How does a small protein grip a surface that is part exposed strand, part helix? The strand offers backbone hydrogen bonds, while the helices mix greasy side chains with charges that are costly to bury unpaired. The target posing this problem is profilin, an actin-binding protein, here from a flowering plant.

Its sequence is: MSNDILDTQKGDLAWASYALLRNTNSMSVIIAVNDVICVRGYWNTPEDKDASKDHLLNWFNSQIQKTGFFDLKDMLYFPQCSATESELGTLLPKGTLSALIQPVIRTSDPVVNFAMKNEGFILLASSVKYAYSEKDRAWIRAVANKFLHKISKDL

The starting binder, a 64-residue miniprotein, is: NSLYMDLSKGSKSKVPEEDTLSFLEDILDLVLKVRTDQKSPELKKRWKRFIKDIKKQIKKLKKQ

This is the structural model for those sequences.
Amino acid sequence: MSNDILDTQKGDLAWASYALLRNTNSMSVIIAVNDVICVRGYWNTPEDKDASKDHLLNWFNSQIQKTGFFDLKDMLYFPQCSATESELGTLLPKGTLSALIQPVIRTSDPVVNFAMKNEGFILLASSVKYAYSEKDRAWIRAVANKFLHKISKDL
Amino acid sequence: NSLYMDLSKGSKSKVPEEDTLSFLEDILDLVLKVRTDQKSPELKKRWKRFIKDIKKQIKKLKKQ
């Protein structure tokens, strides 16, 4: 049972990240939800392509922990950014000119509206300024909402 | 923690092989709402290829 659920969650992340990469002007995607990290596209990892999966996982976990993305309450959109202008830029790949972080947010209880729980995030990075239109951002939020609905039911 | 990783760029990105039918149908529905009136022929091509890929996977899962 638990292995089948984890494989389903990985499959869902694989398809969602693929959809995001193919349907936005992004070069790089991270989805981090429910202790699974899904990484696609171009990244400047500290070691060459020969690095082990475990080493790369540790590197991504370390970089993500430095960002505060798990504390976000709402989407962050950087329509013009430089990897060198923010302490969060060490994760962003070289050549990033715009970036978007959509948190995966669950309102903890419909009756109790004062708590929001960040279940994870989607990070998109682009080599083009202003890569994410208002319609793109709405669509990306909708993708994030589907993750919360689906993954919560399975757990 | 678990890691799914595909560091291929753009058109070389791997098409996933596993998922639940319900989730794929939800993703397809969302992608069909993407506005193609943007001025990006490359994005229109990517969108068309993704639609083909996900419909192929949905058809495959329905045969199971």

All structures here are modeled, so every effect on binding is a prediction, not a measurement. Each variant changes the current lead, meaning the best binder so far.

What happens on changing methionine 5 to phenylalanine and isoleucine 54 to phenylalanine? Computed binding goes down. In the start, Met5 rests on target Leu56 and Ile54 on target Trp15. The rings may fit these spots poorly, but the variant cannot be placed reliably enough to tell.

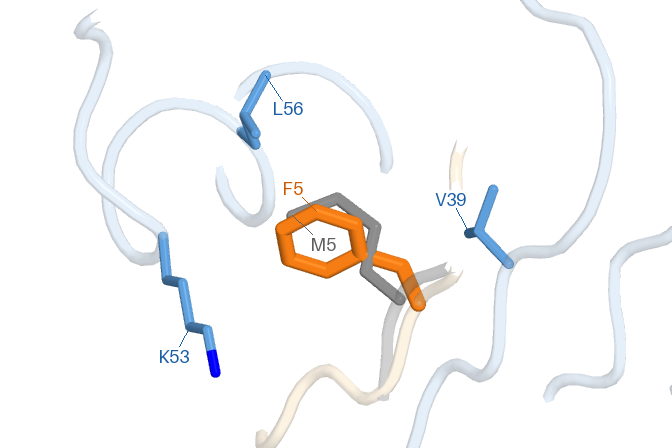
Methionine 5 to phenylalanine, with the old side chain gray, the new one orange, and target Val39, Lys53 and Leu56 blue. Throughout, dashed lines are the polar contacts of just the one model drawn; the discussion ignores those that don't recur across predictions.

What about serine 2 to isoleucine with phenylalanine 23 to lysine? Predicted binding is weaker. The binder's Ser2 pairs through its backbone with target Asp35 and Ile37, while Phe23 lies against target Asp12, Ala16 and Phe147. Lysine may suit that partly greasy patch badly, though the new arrangement is uncertain and either change could be responsible.

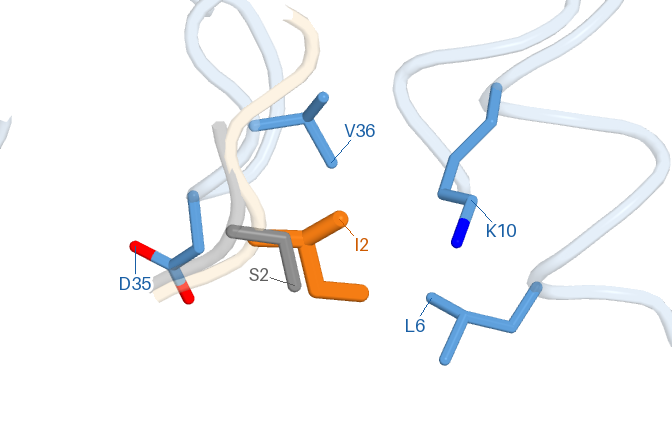
Serine 2 to isoleucine, beside target Leu6, Lys10, Asp35 and Val36.

How do serine 13 to tryptophan and leucine 24 to tryptophan fare? Computed binding goes down sharply. Originally, Ser13 touches target Tyr18 and hydrogen-bonds to target Arg40, and Leu24 meets target Trp15. Crowding by the large rings is plausible, but no dependable structure shows it.

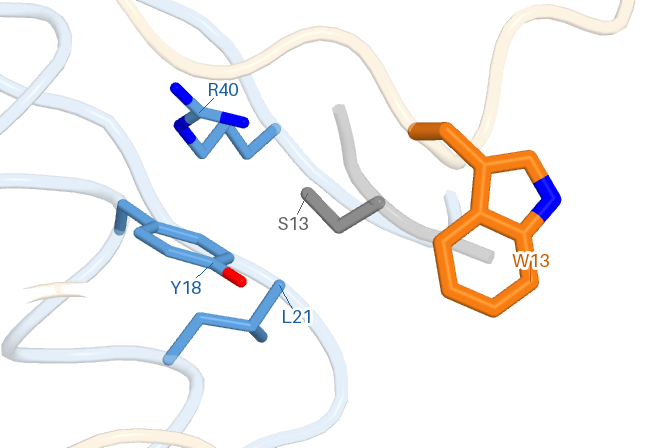
Serine 13 to tryptophan, with the variant laid onto the earlier pose, near target Tyr18, Leu21 and Arg40.

What follows from tyrosine 4 to arginine and valine 34 to methionine? Predicted binding is about the same, so the start remains the current lead. Tyr4 pairs with the target's strand and hydrogen-bonds to its Arg40, whereas Arg4 only grazes target Val39. Met34 keeps target Trp139 and adds its Asn23, perhaps offsetting the loss.

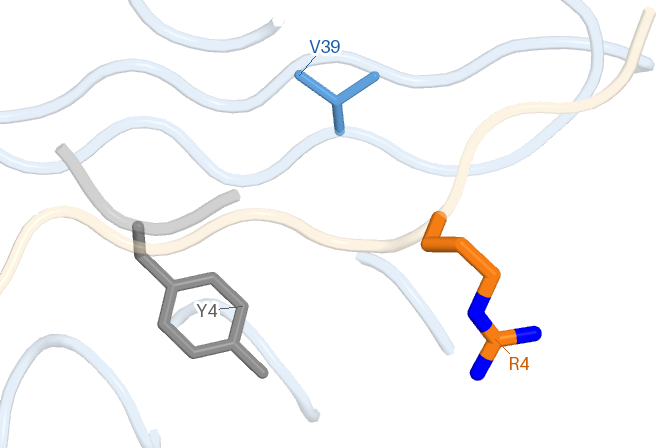
Tyrosine 4 to arginine, with the old binder laid onto the new pose, near target Val39.

And leucine 3 to phenylalanine with valine 34 to phenylalanine? Computed binding goes up, and this becomes the current lead. Phe3 retains the target's Ile37 and Leu57 and reaches its Val39, Lys53 and Leu56. Phe34 adds target Ala138 alongside Trp139. Broader nonpolar contact probably helps, though neither ring is tested alone.

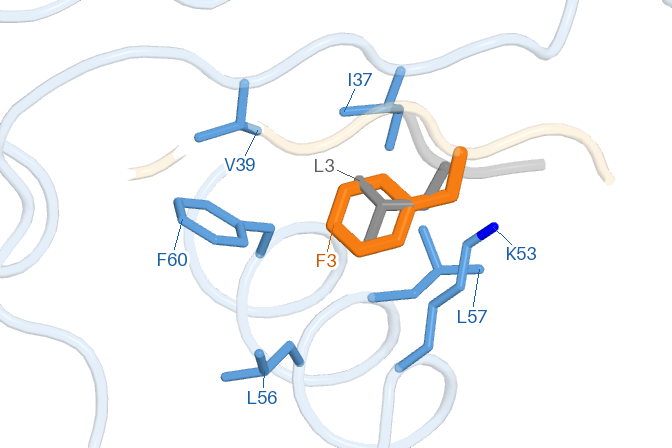
Leucine 3 to phenylalanine, among target Ile37, Val39, Lys53, Leu56, Leu57 and Phe60.

Which way do aspartate 26 to proline, leucine 30 to valine and arginine 46 to threonine move things? The predicted effect is negative. Pro26 gives up a salt bridge to target Lys146 and may strain its own helix. The shorter Val30 meets target Trp139 but loses Val143 and Lys146. Thr46 hydrogen-bonds to the target backbone at Arg22 instead of Thr24.

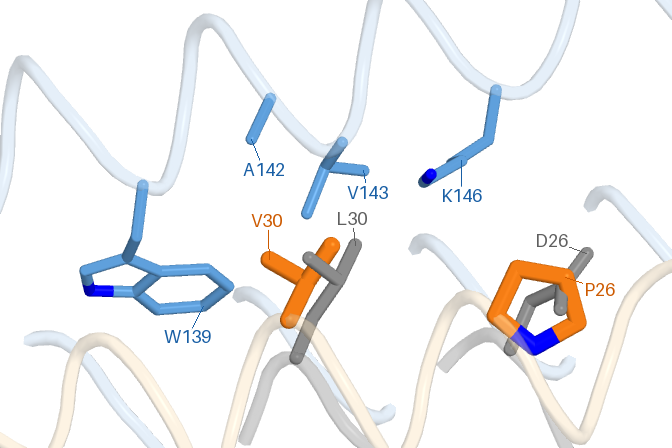
Leucine 30 to valine and aspartate 26 to proline, facing target Trp139, Ala142, Val143 and Lys146.

What comes of valine 15 to leucine and leucine 30 to tyrosine? Predicted binding is much weaker. In the current lead, Val15 sits on the target's Trp15 and Tyr18, and Leu30 on its Ala142, Val143 and Lys146. The replacements may be too bulky, although their positions cannot be modeled with confidence.

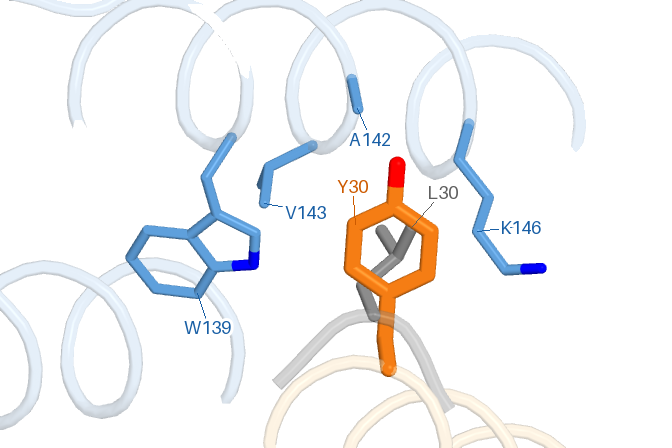
Leucine 30 to tyrosine, near target Trp139, Ala142, Val143 and Lys146.

What if we change phenylalanine 3 to leucine, aspartate 19 to glycine and threonine 36 to aspartate? Computed binding goes up greatly, and all three changes carry forward. Leu3 falls back to target Ile37 and Leu57, so the ring's extra reach is dispensable. Asp36 meets target Lys135, where threonine had no steady partner, and binder Lys39 gains a salt bridge to target Asp136. Gly19 makes little contact, but may relax the loop or relieve repulsion from target Asp12.

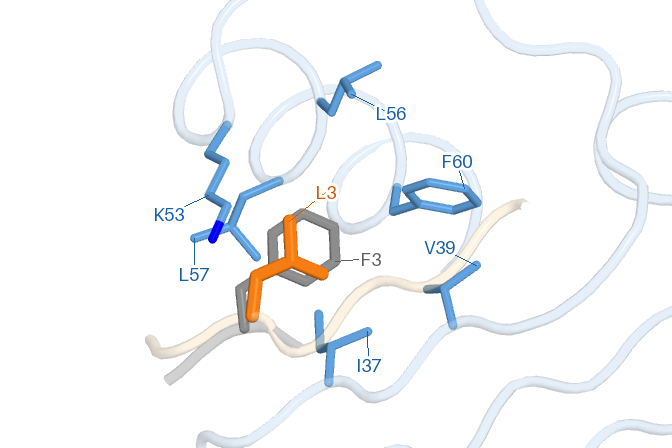
Phenylalanine 3 to leucine, among target Ile37, Val39, Lys53, Leu56, Leu57 and Phe60.

How about leucine 30 to methionine and phenylalanine 34 to leucine? Computed binding holds about level, and neither is kept. Flexible Met30 covers the same target residues as leucine. Leu34 stays on target Trp139 while letting go of its Lys135 and Ala138; a new salt bridge from binder Asp37 to target Lys135 may compensate.

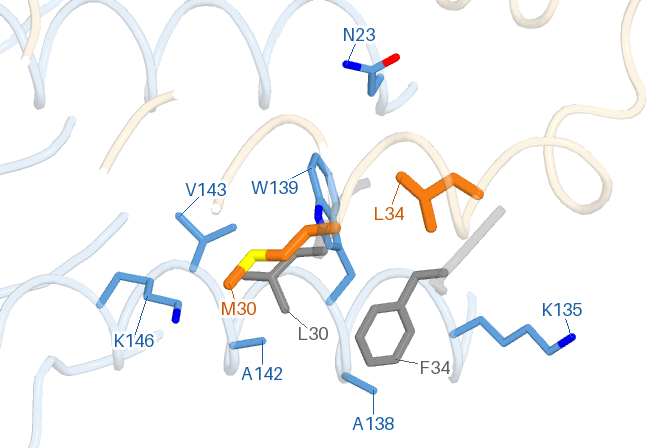
Leucine 30 to methionine and phenylalanine 34 to leucine, near target Lys135, Ala138, Trp139, Ala142, Val143 and Lys146.

What do valine 15 to proline and tryptophan 47 to arginine do? The pair is predicted to strengthen binding and joins the current lead. Pro15 keeps valine's partners, target Trp15 and Tyr18, and binder position 47 remains at the fringe. The backbones of binder Ser11 and Ser13 gain hydrogen bonds to target Arg22, suggesting that proline may set a useful loop shape.

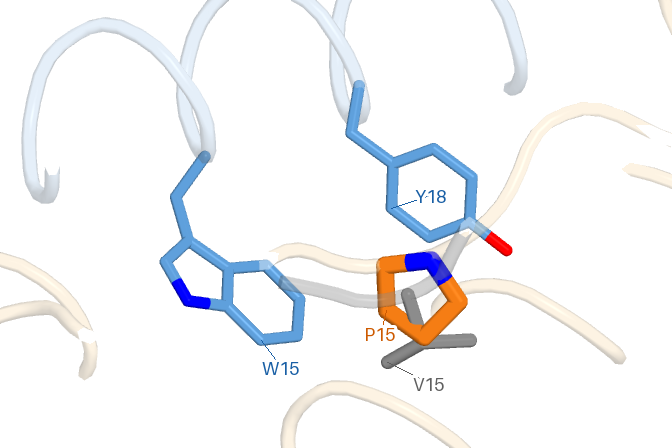
Valine 15 to proline, against target Trp15 and Tyr18.

Where do asparagine 1 to methionine and phenylalanine 34 to lysine take us? Predicted binding hardly moves, and the current lead stands. Met1 exchanges a hydrogen bond to the target's Asn61 for contact with its Ile37 and Leu57. Lys34 still lies on target Trp139 and forms a salt bridge with its Asp136. These trades appear roughly even.

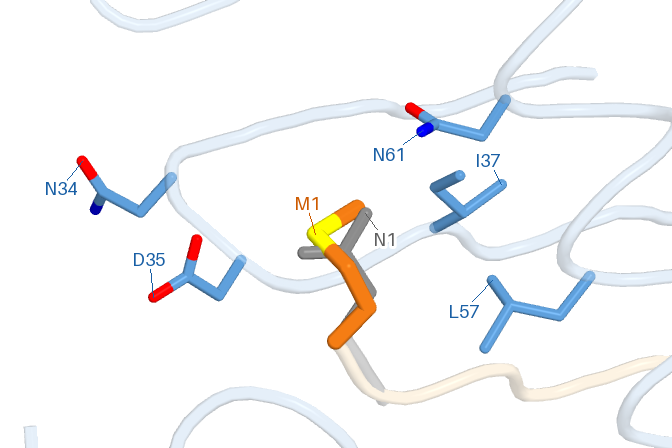
Asparagine 1 to methionine, near target Asp35, Ile37, Leu57 and Asn61.

What results from leucine 7 to glutamine, lysine 14 to glutamate and phenylalanine 50 to tyrosine? The predicted effect is negative. Gln7 gains a hydrogen bond to target Thr45, Tyr50 adds one to the backbone of target Trp15, and Glu14 preserves the backbone bond to target Arg40. However, binder Val31 loses target Asn23 and Trp139. That loss, or the cost of burying a hydroxyl, may outweigh the gains.

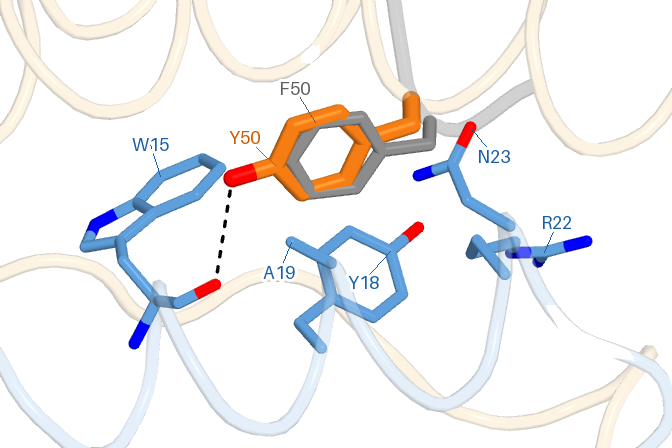
Phenylalanine 50 to tyrosine, among target Trp15, Tyr18, Ala19, Arg22 and Asn23.

And phenylalanine 23 to glutamine with glutamine 57 to glutamate? The predicted effect is roughly neutral, and neither is adopted. Glu57 stays on target Trp15, but Gln23 keeps only target Asp12, shedding Ala16, Lys146 and Phe147. The contacts do not explain why this costs so little.

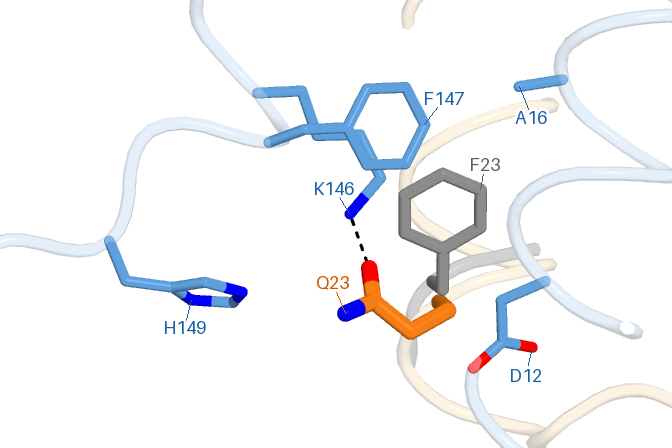
Phenylalanine 23 to glutamine, near target Asp12, Ala16, Lys146 and Phe147.

How does the binder respond to serine 13 to phenylalanine and arginine 49 to glutamate? This variant is predicted to weaken binding. Glu49 turns a like-charge encounter with target Arg22 into a salt bridge. Phe13 reaches target Tyr18, Leu21 and Gly41, but forfeits serine's hydrogen bonds to target Arg22 and Arg40, and binder Ser11 loses its bond too. The loop's polar network seems worth more than what replaces it.

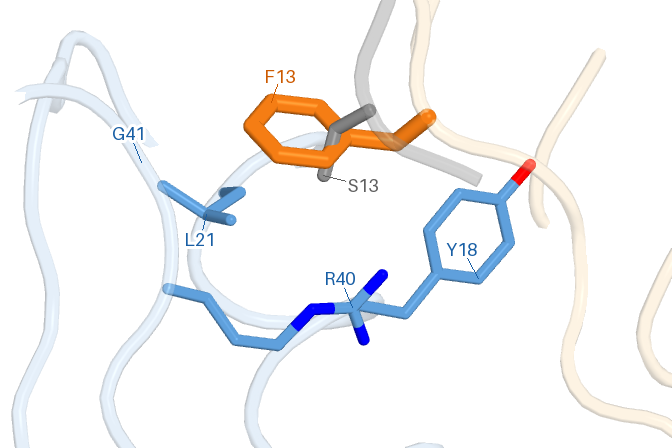
Serine 13 to phenylalanine, beside target Tyr18, Leu21, Arg40 and Gly41.

What about asparagine 1 to arginine and serine 11 to aspartate? Computed binding is essentially unchanged, leaving the current lead in place. Arg1 drops the bond to the target's Asn61 and merely brushes its Asp35 and Leu57. Asp11 holds target Arg22 through its backbone, as serine does, which may explain the tolerance.

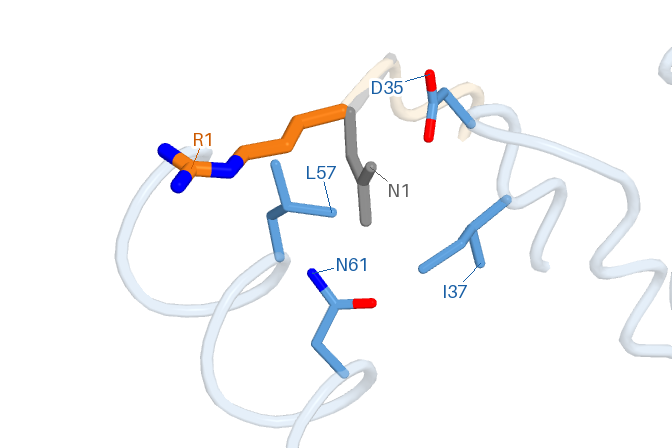
Asparagine 1 to arginine, near target Asp35, Ile37, Leu57 and Asn61.

What happens with leucine 3 to glutamate and glycine 19 to phenylalanine? Predicted binding is far weaker. Glu3 leaves the target's Ile37 and Leu57 for its Lys10, and binder Ser2 loses backbone pairing with target Ile37. A charge at this greasy site probably unsettles the strand. Phe19 only skims target Asp12, though it may also restrict the loop.

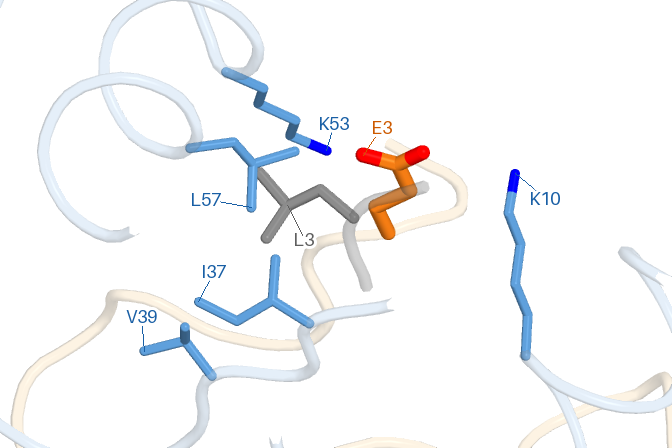
Leucine 3 to glutamate, with target Lys10, Ile37, Val39, Lys53 and Leu57.

The best design overall carries valine 15 to proline, aspartate 19 to glycine, valine 34 to phenylalanine, threonine 36 to aspartate and tryptophan 47 to arginine. Its predicted binding is far stronger than the start's, and its interface is modeled with confidence.

Its sequence is: NSLYMDLSKGSKSKPPEEGTLSFLEDILDLVLKFRDDQKSPELKKRRKRFIKDIKKQIKKLKKQ

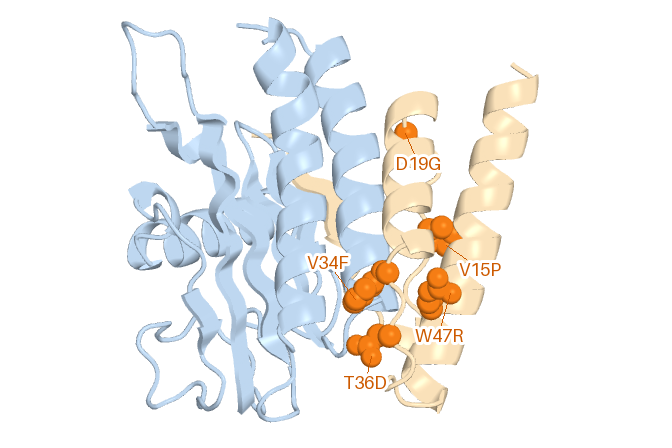
The final complex, with the target pale blue, the binder pale orange, and side chains that differ from the start as orange spheres.

So what does profilin want? The predictions favor a binder strand, residues 2 to 6, paired with the target's strand, with a hydrophobic residue at position 3 and Asp6 facing target Arg40. They favor covering target Trp15 and Tyr18 with the binder's nonpolar Pro15, Pro16, Leu24, Phe50 and Ile54, while its loop keeps a small, polar Ser13 and a flexible Gly19. Against the target helix bearing Trp139, binder position 30 suits leucine or methionine, and position 34 accepts phenylalanine, leucine or lysine. Binder position 1 is permissive.

Because the changes come in groups, the cautions are inferences. In the binder, the predictions argue against charge at position 3, large rings at 13, valine or tyrosine at 30, and proline within the first helix.